The target was a DUF1893 domain-containing protein from Entotheonella, or possibly one domain of it: MNESTLTMLRDGVPIFTSYGNWLHPLFELEDYLAEHPVQPEHLVLQDKIIGKAAALLINRLEFRTVKVGILSRPGEVVLKSHGIDYTYGQIVTWQDTYRKLALNYDRLPEIRKGGHV

The starting binder was an antibody Fv: VH: EVQLQESGPSLVKPSQTLSLTCSVTGDSITSRYWSWIRKFPGNKLEYMGYIKYSGSAYYHPSLKSRISITRDTSKNQYYLQLNSVTTEDTATYYCARYRKGYWGQGTSVTVSS VL: DIVLTQSPATLSVTPGDSVSLSCRASQSVLGFLHWYQQKSHESPRLLIKYASTLLSGIPSRFSGSGSGTDFTLSINSVETEDFGMYFCQQTMGKPWTFGGGTKLEIK

Here is the predicted structure of the unmutated complex.
């Protein structure tokens, strides 16, 4: 069964959906937000897997509520530090998140230690 | 089809204010973000800033003290104002649709006494 | 500011050659790297967004690759209409910045 990797919901109704891998769903969403005047802080973002890079991008896009399938601990640190409300199905270490993303997606981006991303 | 057209003076004296207009056709300026970019002699590009559909703007930090980007929704136009210009502001100025690759033709502005 | 360094500054080729243009960022921009073309007396045109996504209407001989700090624009079998300036742009960190450009010229 082919499920979406990222969905943006207004009052439980999907208004944006992506099936892309890695960070591409968030790139697609950034393009969508530039063309559609919506208020991300009032919407719910549902994402299949969130690591550190995805969490930083979610904050960049100004989302305040996220529902996650698999959340990494570094991703959780980012969500917490920016005051983003979140729920998750499973939480994993960075090593576990990398392995799961490599099995389900091509690869994680390399995240520089101490960088602003 | 979305079209952007810059207009304004081609020559401005140092210490004066540069004022440019971007006229937009084929789209409403209130539902998008709109940008100003300039290209210096020598092919260096600088992203000057943009105006959001809310009317608020982002400005490049080095320009923040002297730049203003505004709009007139009834004319479907947005504007660049750059105060206290110097010869270093000599450039081709482009208006552009934020993140979409729709640029105006550009207008050459020379700052010279 | 995130500095983008493009190389080479000039690339002289014969139509039909395949070429690669480099853009290197001073720090990670993840995939927030875009490529523009500017022909003589024309405005810049967006070719590729987010490192590898080709815009509608851009010939398939253009492709982009890379993530993080190292990015490549490739042109498979250059055509005479491809000569001009190529710029990379990052939108990861404000202020958004452009590379210095690569001039693709006929040999």
């Amino acid at each position: 069964m082919n499920e979406s990797t990222l969905t943006m919901l207004r009052d439980g109704v999907p208004i944006f959906t992506s099936y892309g891998n890695w960070l591409h769903p968030l790139f697609e969403l950034e393009d969508y937000l530039a063309e559609h005047p919506v208020q991300p802080e009032h919407l719910v973002l549902q994402d299949k897997i969130i690591g550190k890079a995805a969490a930083l991008l979610i904050n960049r896009l100004e989302f305040r509520t996220v529902k996650v399938g698999i959340l990494s601990r570094p991703g959780e640190v980012v969500l917490k530090s920016h005051g983003i409300d979140y729920t998750y199905g499973q939480i994993v270490t960075w090593q576990d998140t990398y392995r799961k993303l490599a099995l389900n997606y091509d690869r994680l981006p390399e995240i520089r230690k101490g960088g602003h991303v | 089809e979305v079209q952007l057209q810059e207009s304004g003076p081609s020559l401005v004296k140092p210490s004066q204010t540069l004022s440019l207009t971007c006229s937009v056709t084929g789209d409403s300026i209130t539902s998008r973000y709109w940008s100003w970019i300039r290209k210096f002699p020598g092919n260096k590009l600088e992203y000057m800033g943009y105006i959001k559909y809310s009317g608020s703007a982002y400005y490049h930090p080095s320009l923040k003290s002297r730049i203003s980007i505004t709009r007139d929704t009834s004319k479907n136009q947005y504007y660049l104002q750059l105060n206290s210009v110097t010869t270093e502001d000599t450039a081709t100025y482009y208006c552009a649709r934020y993140r979409k690759g729709y640029w105006g033709q550009g207008t050459s502005v020379t700052v010279s006494s | 500011d995130i500095v983008l360094t493009q190389s080479p500054a000039t690339l002289s080729v014969t139509p039909g050659d395949s070429v690669s243009l480099s853009c290197r960022a001073s720090q990670s921009v993840l995939g927030f790297l875009h490529w523009y073309q500017q022909k003589s007396h024309e405005s810049p045109r967006l070719l590729i967004k987010y490192a590898s996504t080709l815009l509608s209407g851009i010939p398939s001989r253009f492709s982009g690759s890379g993530s993080g700090t190292d990015f490549t624009l490739s042109i498979n079998s250059v055509e005479t209409e491809d000569f001009g300036m190529y710029f990379c742009q990052q939108t990861m960190g404000k202020p958004w910045t452009f590379g210095g450009g690569t001039k693709l010229e006929i040999k």

The site was largely helical, with an acidic stretch (Glu30, Asp31, Glu35) and a hydrophobic patch (Leu23, Phe27, Ala53, Leu57) bordered by Arg60. The heavy chain faced the acids and the adjoining loop at Pro37, while the light chain covered the patch and also reached Glu30 and Asp31. Binder residues carry H: or L:, numbered sequentially along each chain, and target residues have no prefix. All structures and effects described here are model predictions, untested by experiment.

## Design 1

H:Tyr53Arg replaced a CDR-H2 ring that lay against Pro37 and hydrogen-bonded to the Val38 backbone, while H:Arg97Lys altered a CDR-H3 salt bridge to Glu35. The pair was predicted to destabilize the complex severely, and no reliable binding mode emerged. Losing the ring or shortening the basic side chain could each have been responsible.

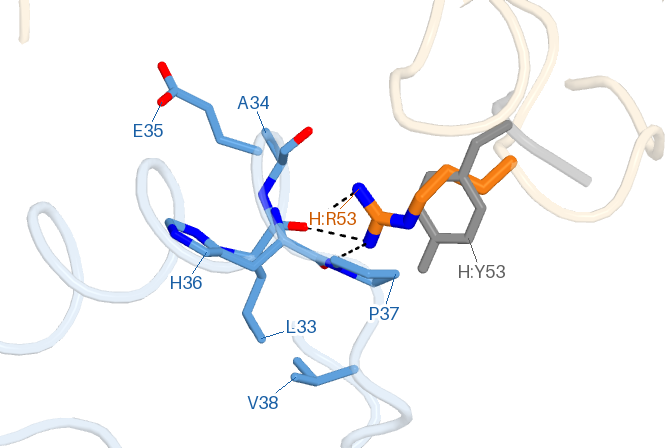
H:Tyr53Arg near target Pro37 and Val38, with the old side chain gray, the new one orange and target residues blue. These views use one predicted model apiece and draw its polar contacts as dashes; a bond that most other predictions lack is treated as absent in the text.

## Design 2

In CDR-L1, L:Gly31Ile added bulk where glycine grazed Phe27, and L:Phe32Gln removed a ring resting on Phe27, Leu57 and Arg60. The calculation strongly disfavored this design and could not place it with confidence. A polar amide may have suited the hydrophobic patch poorly, though the isoleucine could also have contributed.

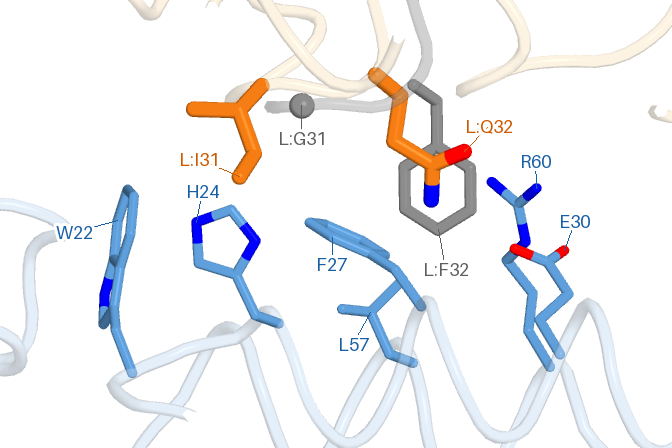
L:Gly31Ile and L:Phe32Gln near target Phe27, Leu57 and Arg60.

## Design 3

L:Gly31Ser was paired with L:Ser52Lys in CDR-L2, at positions that only brushed Phe27 and His24, respectively. Binding was predicted to weaken greatly, with no dependable pose. Such slight original contacts did not explain so large a loss.

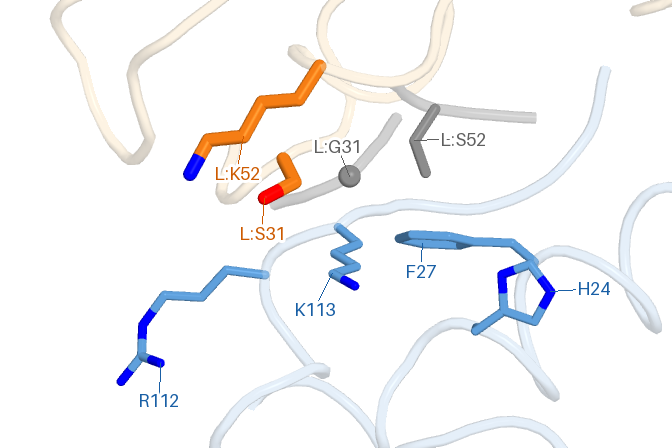
L:Gly31Ser and L:Ser52Lys with target His24, Phe27, Arg112 and Lys113.

## Design 4

H:Arg99Asp reversed a CDR-H3 charge paired with Glu30 and Asp31, and L:Phe32Trp enlarged the ring on Phe27, Leu57 and Arg60. These mutations were expected to reduce affinity sharply, leaving the binding mode unresolved. Repulsion between carboxylates was a plausible cause, as was crowding by the indole.

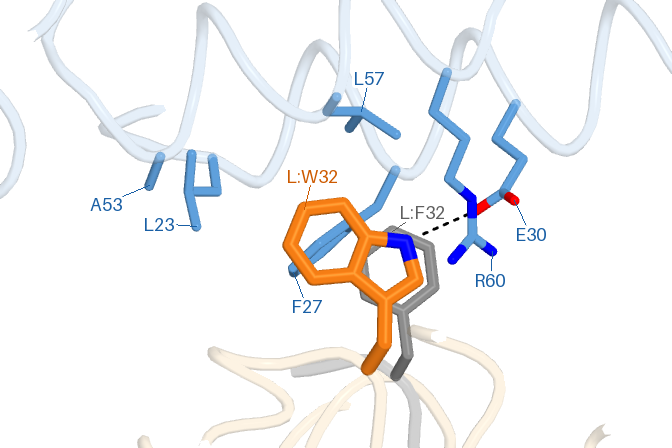
L:Phe32Trp among target Phe27, Leu57 and Arg60.

## Design 5

H:Arg97Tyr removed a charge partnering Glu35. L:Tyr50Ile replaced a CDR-L2 tyrosine that packed against Phe27 and Asp31 and hydrogen-bonded to Glu30 and Asp31. Together they were predicted to impair binding badly, and no convincing complex formed. Neither replacement could reproduce the original interactions with the acids, which probably mattered.

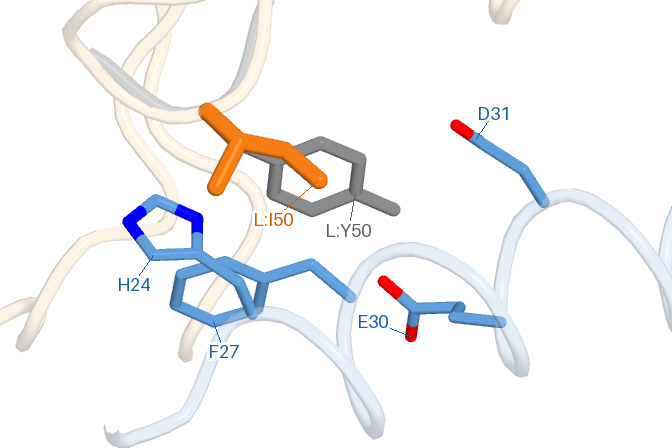
L:Tyr50Ile laid onto the earlier pose, beside target Phe27, Glu30 and Asp31.

## Design 6

In CDR-H3, H:Tyr98Trp enlarged a ring on Ala34, and H:Lys100Arg changed a side chain lying against Glu35. This combination was predicted to stabilize the complex and became the current lead.

The tryptophan reached Glu30 as well as Ala34, the arginine formed a salt bridge with Glu35, and H:Lys52 picked up another with Glu62. Broader packing and better charge pairing could both have helped.

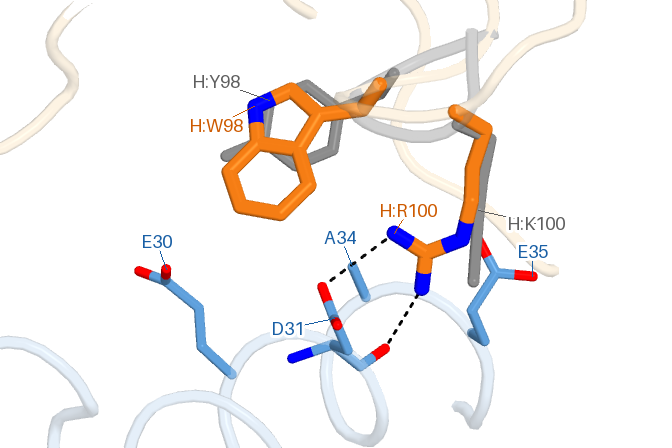
H:Tyr98Trp and H:Lys100Arg against target Glu30, Ala34 and Glu35.

## Design 7

L:Phe32Val shrank the side chain on Phe27, Leu57 and Arg60, while L:Ser52Thr added a methyl at the fringe near His24. The calculation favored the pair over the current lead, and both were carried forward.

The valine kept only Phe27, and the threonine stayed peripheral. The binder shifted, bringing L:Met92 of CDR-L3 against Arg60 while giving up the H:Lys52 salt bridge and the packing of L:Leu30 on Leu23 and L:Lys49 on Asp31. A compact nonpolar residue may have allowed better seating than phenylalanine, glutamine or tryptophan, although the contacts alone did not account for the gain.

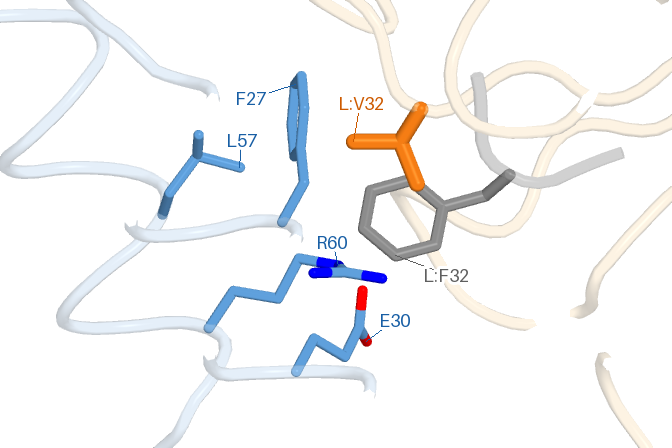
L:Phe32Val with target Phe27, Leu57 and Arg60.

## Design 8

H:Tyr53Asp and L:Val32Asp put carboxylates in place of side chains touching Pro37 and Phe27, respectively. A large loss of binding was predicted, and the pose became uncertain. Burying charge against either nonpolar surface would probably be costly, especially on an already acidic site.

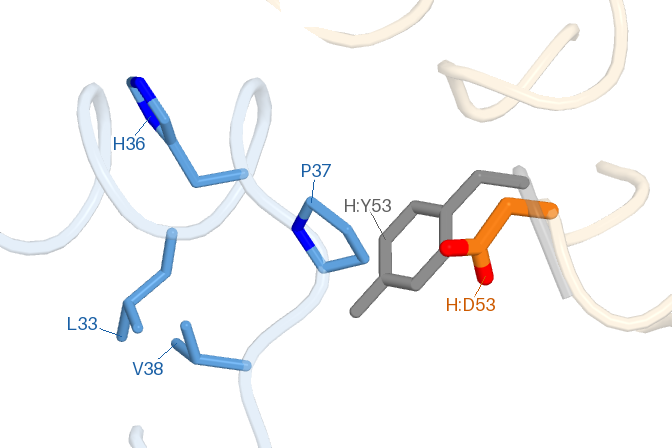
H:Tyr53Asp laid onto the earlier pose, near target Pro37 and Val38.

## Design 9

L:Leu30Ile reshaped a CDR-L1 side chain on Ala53 and Leu57, and L:Gly31Leu extended the glycine that skimmed Phe27. The mutations were expected to enhance affinity, making this the current lead.

The isoleucine added Leu56 to its contacts, and the leucine settled against Trp22 and Phe27. H:Arg100 took over from H:Arg99 in pairing with Asp31, L:Thr91 gained a hydrogen bond to Arg60, and H:Tyr33 eased off Ala34. Fuller coverage of the hydrophobic patch was the likely benefit. Isoleucine at L:31 had fared poorly in design 2, but with a different shape and different neighbors.

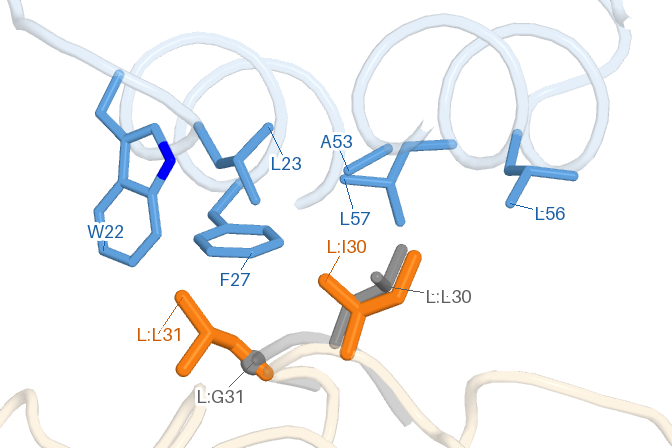
L:Leu30Ile and L:Gly31Leu against target Trp22, Phe27, Ala53, Leu56 and Leu57.

## Design 10

L:Leu31Met changed the residue on Trp22 and Phe27. L:Met92Phe replaced one that lay on Leu57 and Arg60 and hydrogen-bonded to Arg60 through its backbone. Predicted binding was essentially unchanged, so the current lead stayed. Both replacements kept those contacts, though L:Thr91 lost a hydrogen bond to Arg60. These positions seemed to accept more than one hydrophobic shape.

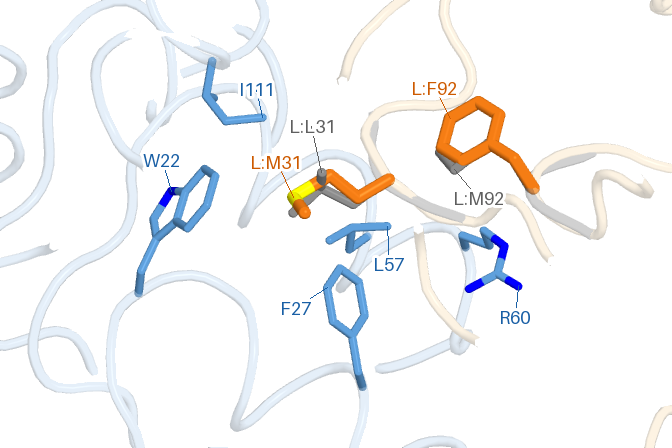
L:Leu31Met and L:Met92Phe near target Trp22, Phe27, Leu57 and Arg60, with the old binder laid onto the new pose.

## Design 11

H:Arg99Pro removed an arginine that by now packed against Glu35 and paired with its charge, and L:Met92Phe again put a ring at the Leu57 and Arg60 contact. The calculation was indifferent, and neither was kept. Proline merely grazed Asp31, phenylalanine preserved the methionine's contacts, and H:Arg97 lost its salt bridge to Glu35. Charge pairing with Glu35 thus appeared dispensable in this background.

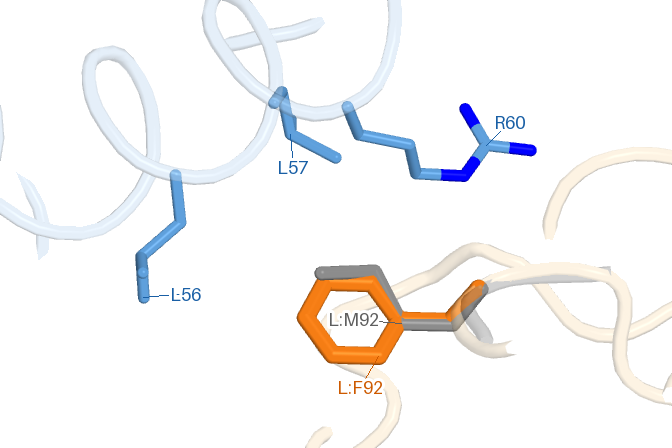
L:Met92Phe beside target Leu56, Leu57 and Arg60.

## Design 12

H:Tyr53Arg, at the contact with Pro37 and the Val38 backbone, was combined with L:Met92Glu, on Leu57 and Arg60. The complex was predicted to be greatly destabilized, with no credible pose. Glutamate might have paired with Arg60, but would also have sat against Leu57. Every replacement of H:Tyr53 had now accompanied a large loss, although none was tried alone.

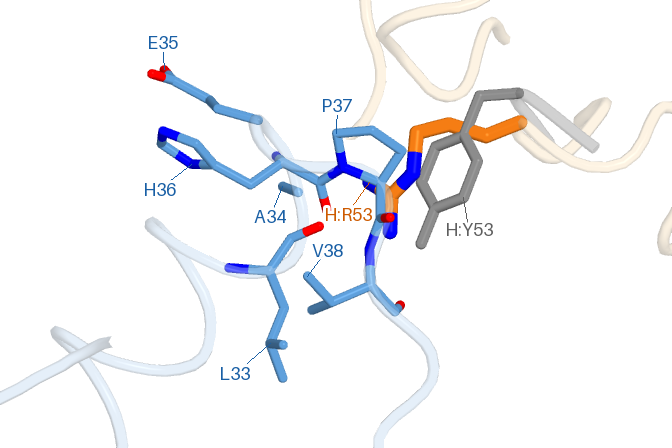
H:Tyr53Arg laid onto the earlier pose, next to target Pro37 and Val38.

## Design 13

In CDR-H1, H:Ser31Lys lengthened a residue brushing Ala34, Glu35 and His36, and H:Arg32Gly removed a side chain resting on Glu35. Expected affinity hardly moved, and the current lead was retained.

Lysine only skimmed Glu35, while glycine made a backbone-to-backbone hydrogen bond with Ala34. H:Tyr33 returned to Ala34, and H:Arg99 replaced H:Arg100 at Asp31. Hydrogen bonds from H:Tyr53 to Val38 and L:Thr91 to Arg60 were lost, so gains and losses may have canceled.

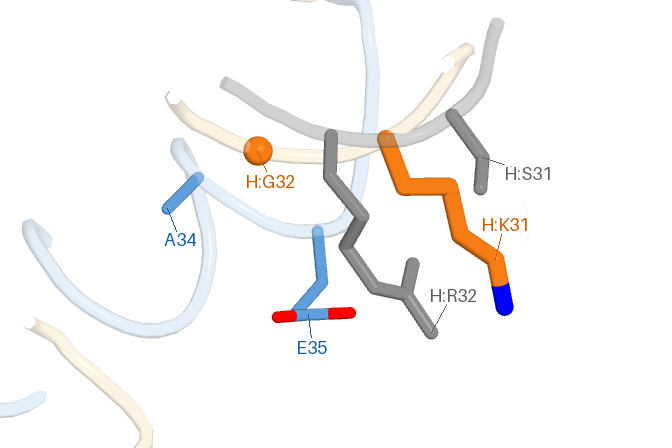
H:Ser31Lys and H:Arg32Gly near target Ala34 and Glu35, with the old binder laid onto the new pose.

## Design 14

H:Ser31Lys, at the margin near Ala34, Glu35 and His36, was next paired with L:Leu31Met, on Trp22 and Phe27. They were predicted neither to strengthen nor to weaken binding appreciably, and were set aside. Lysine found no lasting partner, and methionine matched leucine's contacts. H:Tyr33 again met Ala34, and Asp31 switched from H:Arg100 to H:Arg99, suggesting that either arginine could serve.

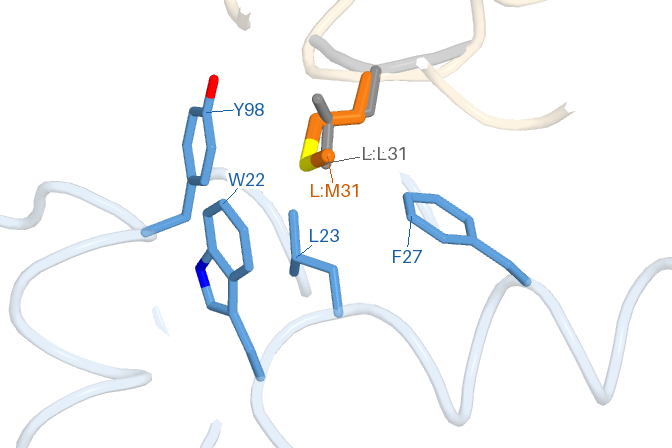
L:Leu31Met with target Trp22, Leu23 and Phe27.

## Design 15

H:Tyr33Phe took the hydroxyl from a CDR-H1 ring just touching Ala34, and H:Arg99Lys altered a salt bridge to Glu35. With no clear change in predicted binding, the current lead stood. Phenylalanine packed against Ala34, but lysine only brushed Asp31, and the links from H:Arg100 to Asp31 and L:Thr91 to Arg60 lapsed. The added packing may have offset those losses.

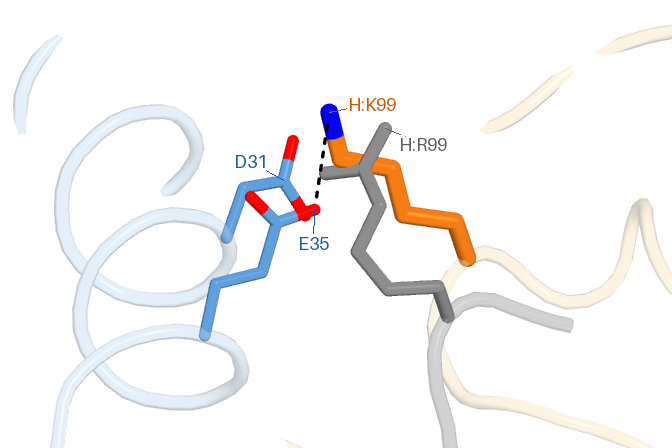
H:Arg99Lys near target Asp31 and Glu35.

## Design 16

H:Arg32Gly and H:Arg99Ile removed arginines that both lay against Glu35, the latter in a salt bridge. The calculation rated the result level with the current lead, which remained. Glycine again bonded to the Ala34 backbone and H:Tyr33 packed on that residue, while isoleucine grazed Asp31 and H:Arg100 let go of it. The acidic stretch apparently did not need every available positive charge.

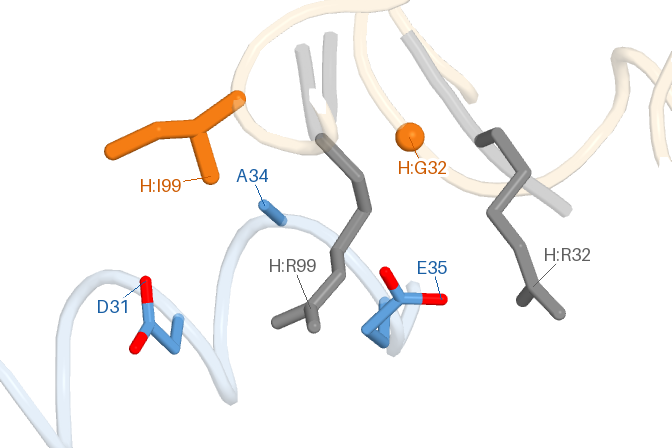
H:Arg32Gly and H:Arg99Ile with target Asp31, Ala34 and Glu35.

## Design 17

H:Ser31Arg changed the peripheral serine near Ala34, Glu35 and His36, and L:Lys49Tyr removed a framework salt bridge to Asp31. The pair was predicted to impair binding severely, and no trustworthy pose was found. Since H:31 had tolerated lysine, the change at L:49 was the likelier cause, though it was never isolated.

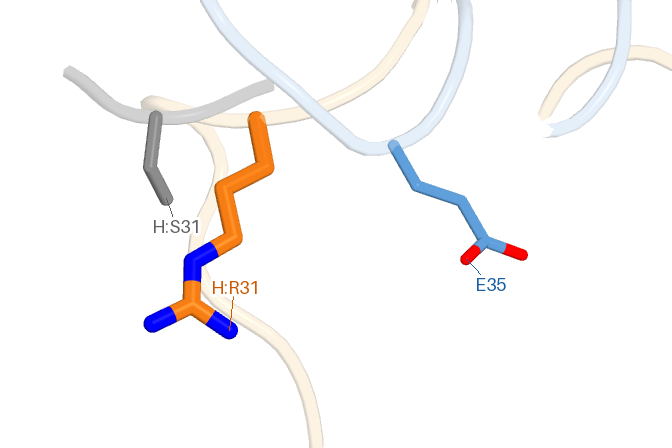
H:Ser31Arg near target Glu35.

## What the target wanted

The best binder overall was design 9: VH: EVQLQESGPSLVKPSQTLSLTCSVTGDSITSRYWSWIRKFPGNKLEYMGYIKYSGSAYYHPSLKSRISITRDTSKNQYYLQLNSVTTEDTATYYCARWRRGYWGQGTSVTVSS VL: DIVLTQSPATLSVTPGDSVSLSCRASQSVILVLHWYQQKSHESPRLLIKYATTLLSGIPSRFSGSGSGTDFTLSINSVETEDFGMYFCQQTMGKPWTFGGGTKLEIK

It carried H:Tyr98Trp, H:Lys100Arg, L:Leu30Ile, L:Gly31Leu, L:Phe32Val and L:Ser52Thr. Its interface was modelled with confidence, and it was predicted to bind far more strongly than the starting Fv.

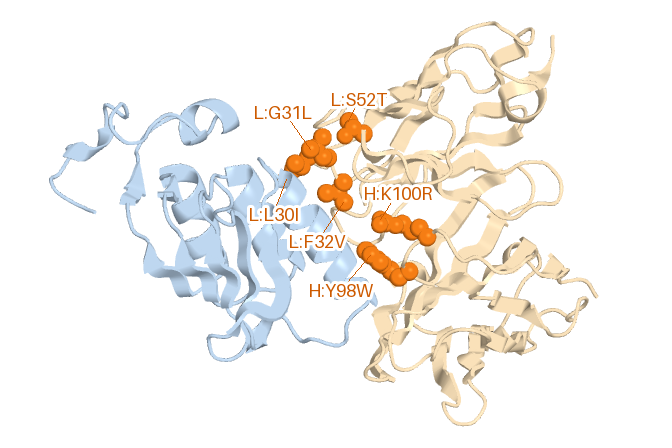
The final complex, with the target pale blue, the binder pale orange and side chains that differ from the start as orange spheres.

The predictions favored nonpolar side chains across the hydrophobic patch: isoleucine at L:30 against Ala53, Leu56 and Leu57, leucine or methionine at L:31 against Trp22 and Phe27, and a compact valine at L:32, which ended up beside Arg60. Methionine or phenylalanine suited L:92, packing on Leu57 and Arg60 while its backbone and L:Thr91 hydrogen-bonded to Arg60.

Along the acidic stretch and adjoining loop, they favored tryptophan at H:98 over Glu30 and Ala34, keeping tyrosine at L:50 for Phe27 and Glu30, and keeping it at H:53 for Pro37. Basic residues completed the interface, with L:Lys49 and H:Arg100 at Asp31 and H:Arg97 at Glu35, although individual salt bridges came and went at little computed cost. H:32 and H:99 tolerated losing their arginines.

The calculations argued against acidic residues at H:53, H:99, L:32 or L:92, against glutamine or tryptophan at L:32, and against replacing H:Tyr53, H:Arg97, L:Lys49 or L:Tyr50. Because every design changed a pair of residues, these preferences remained inferences about any single position.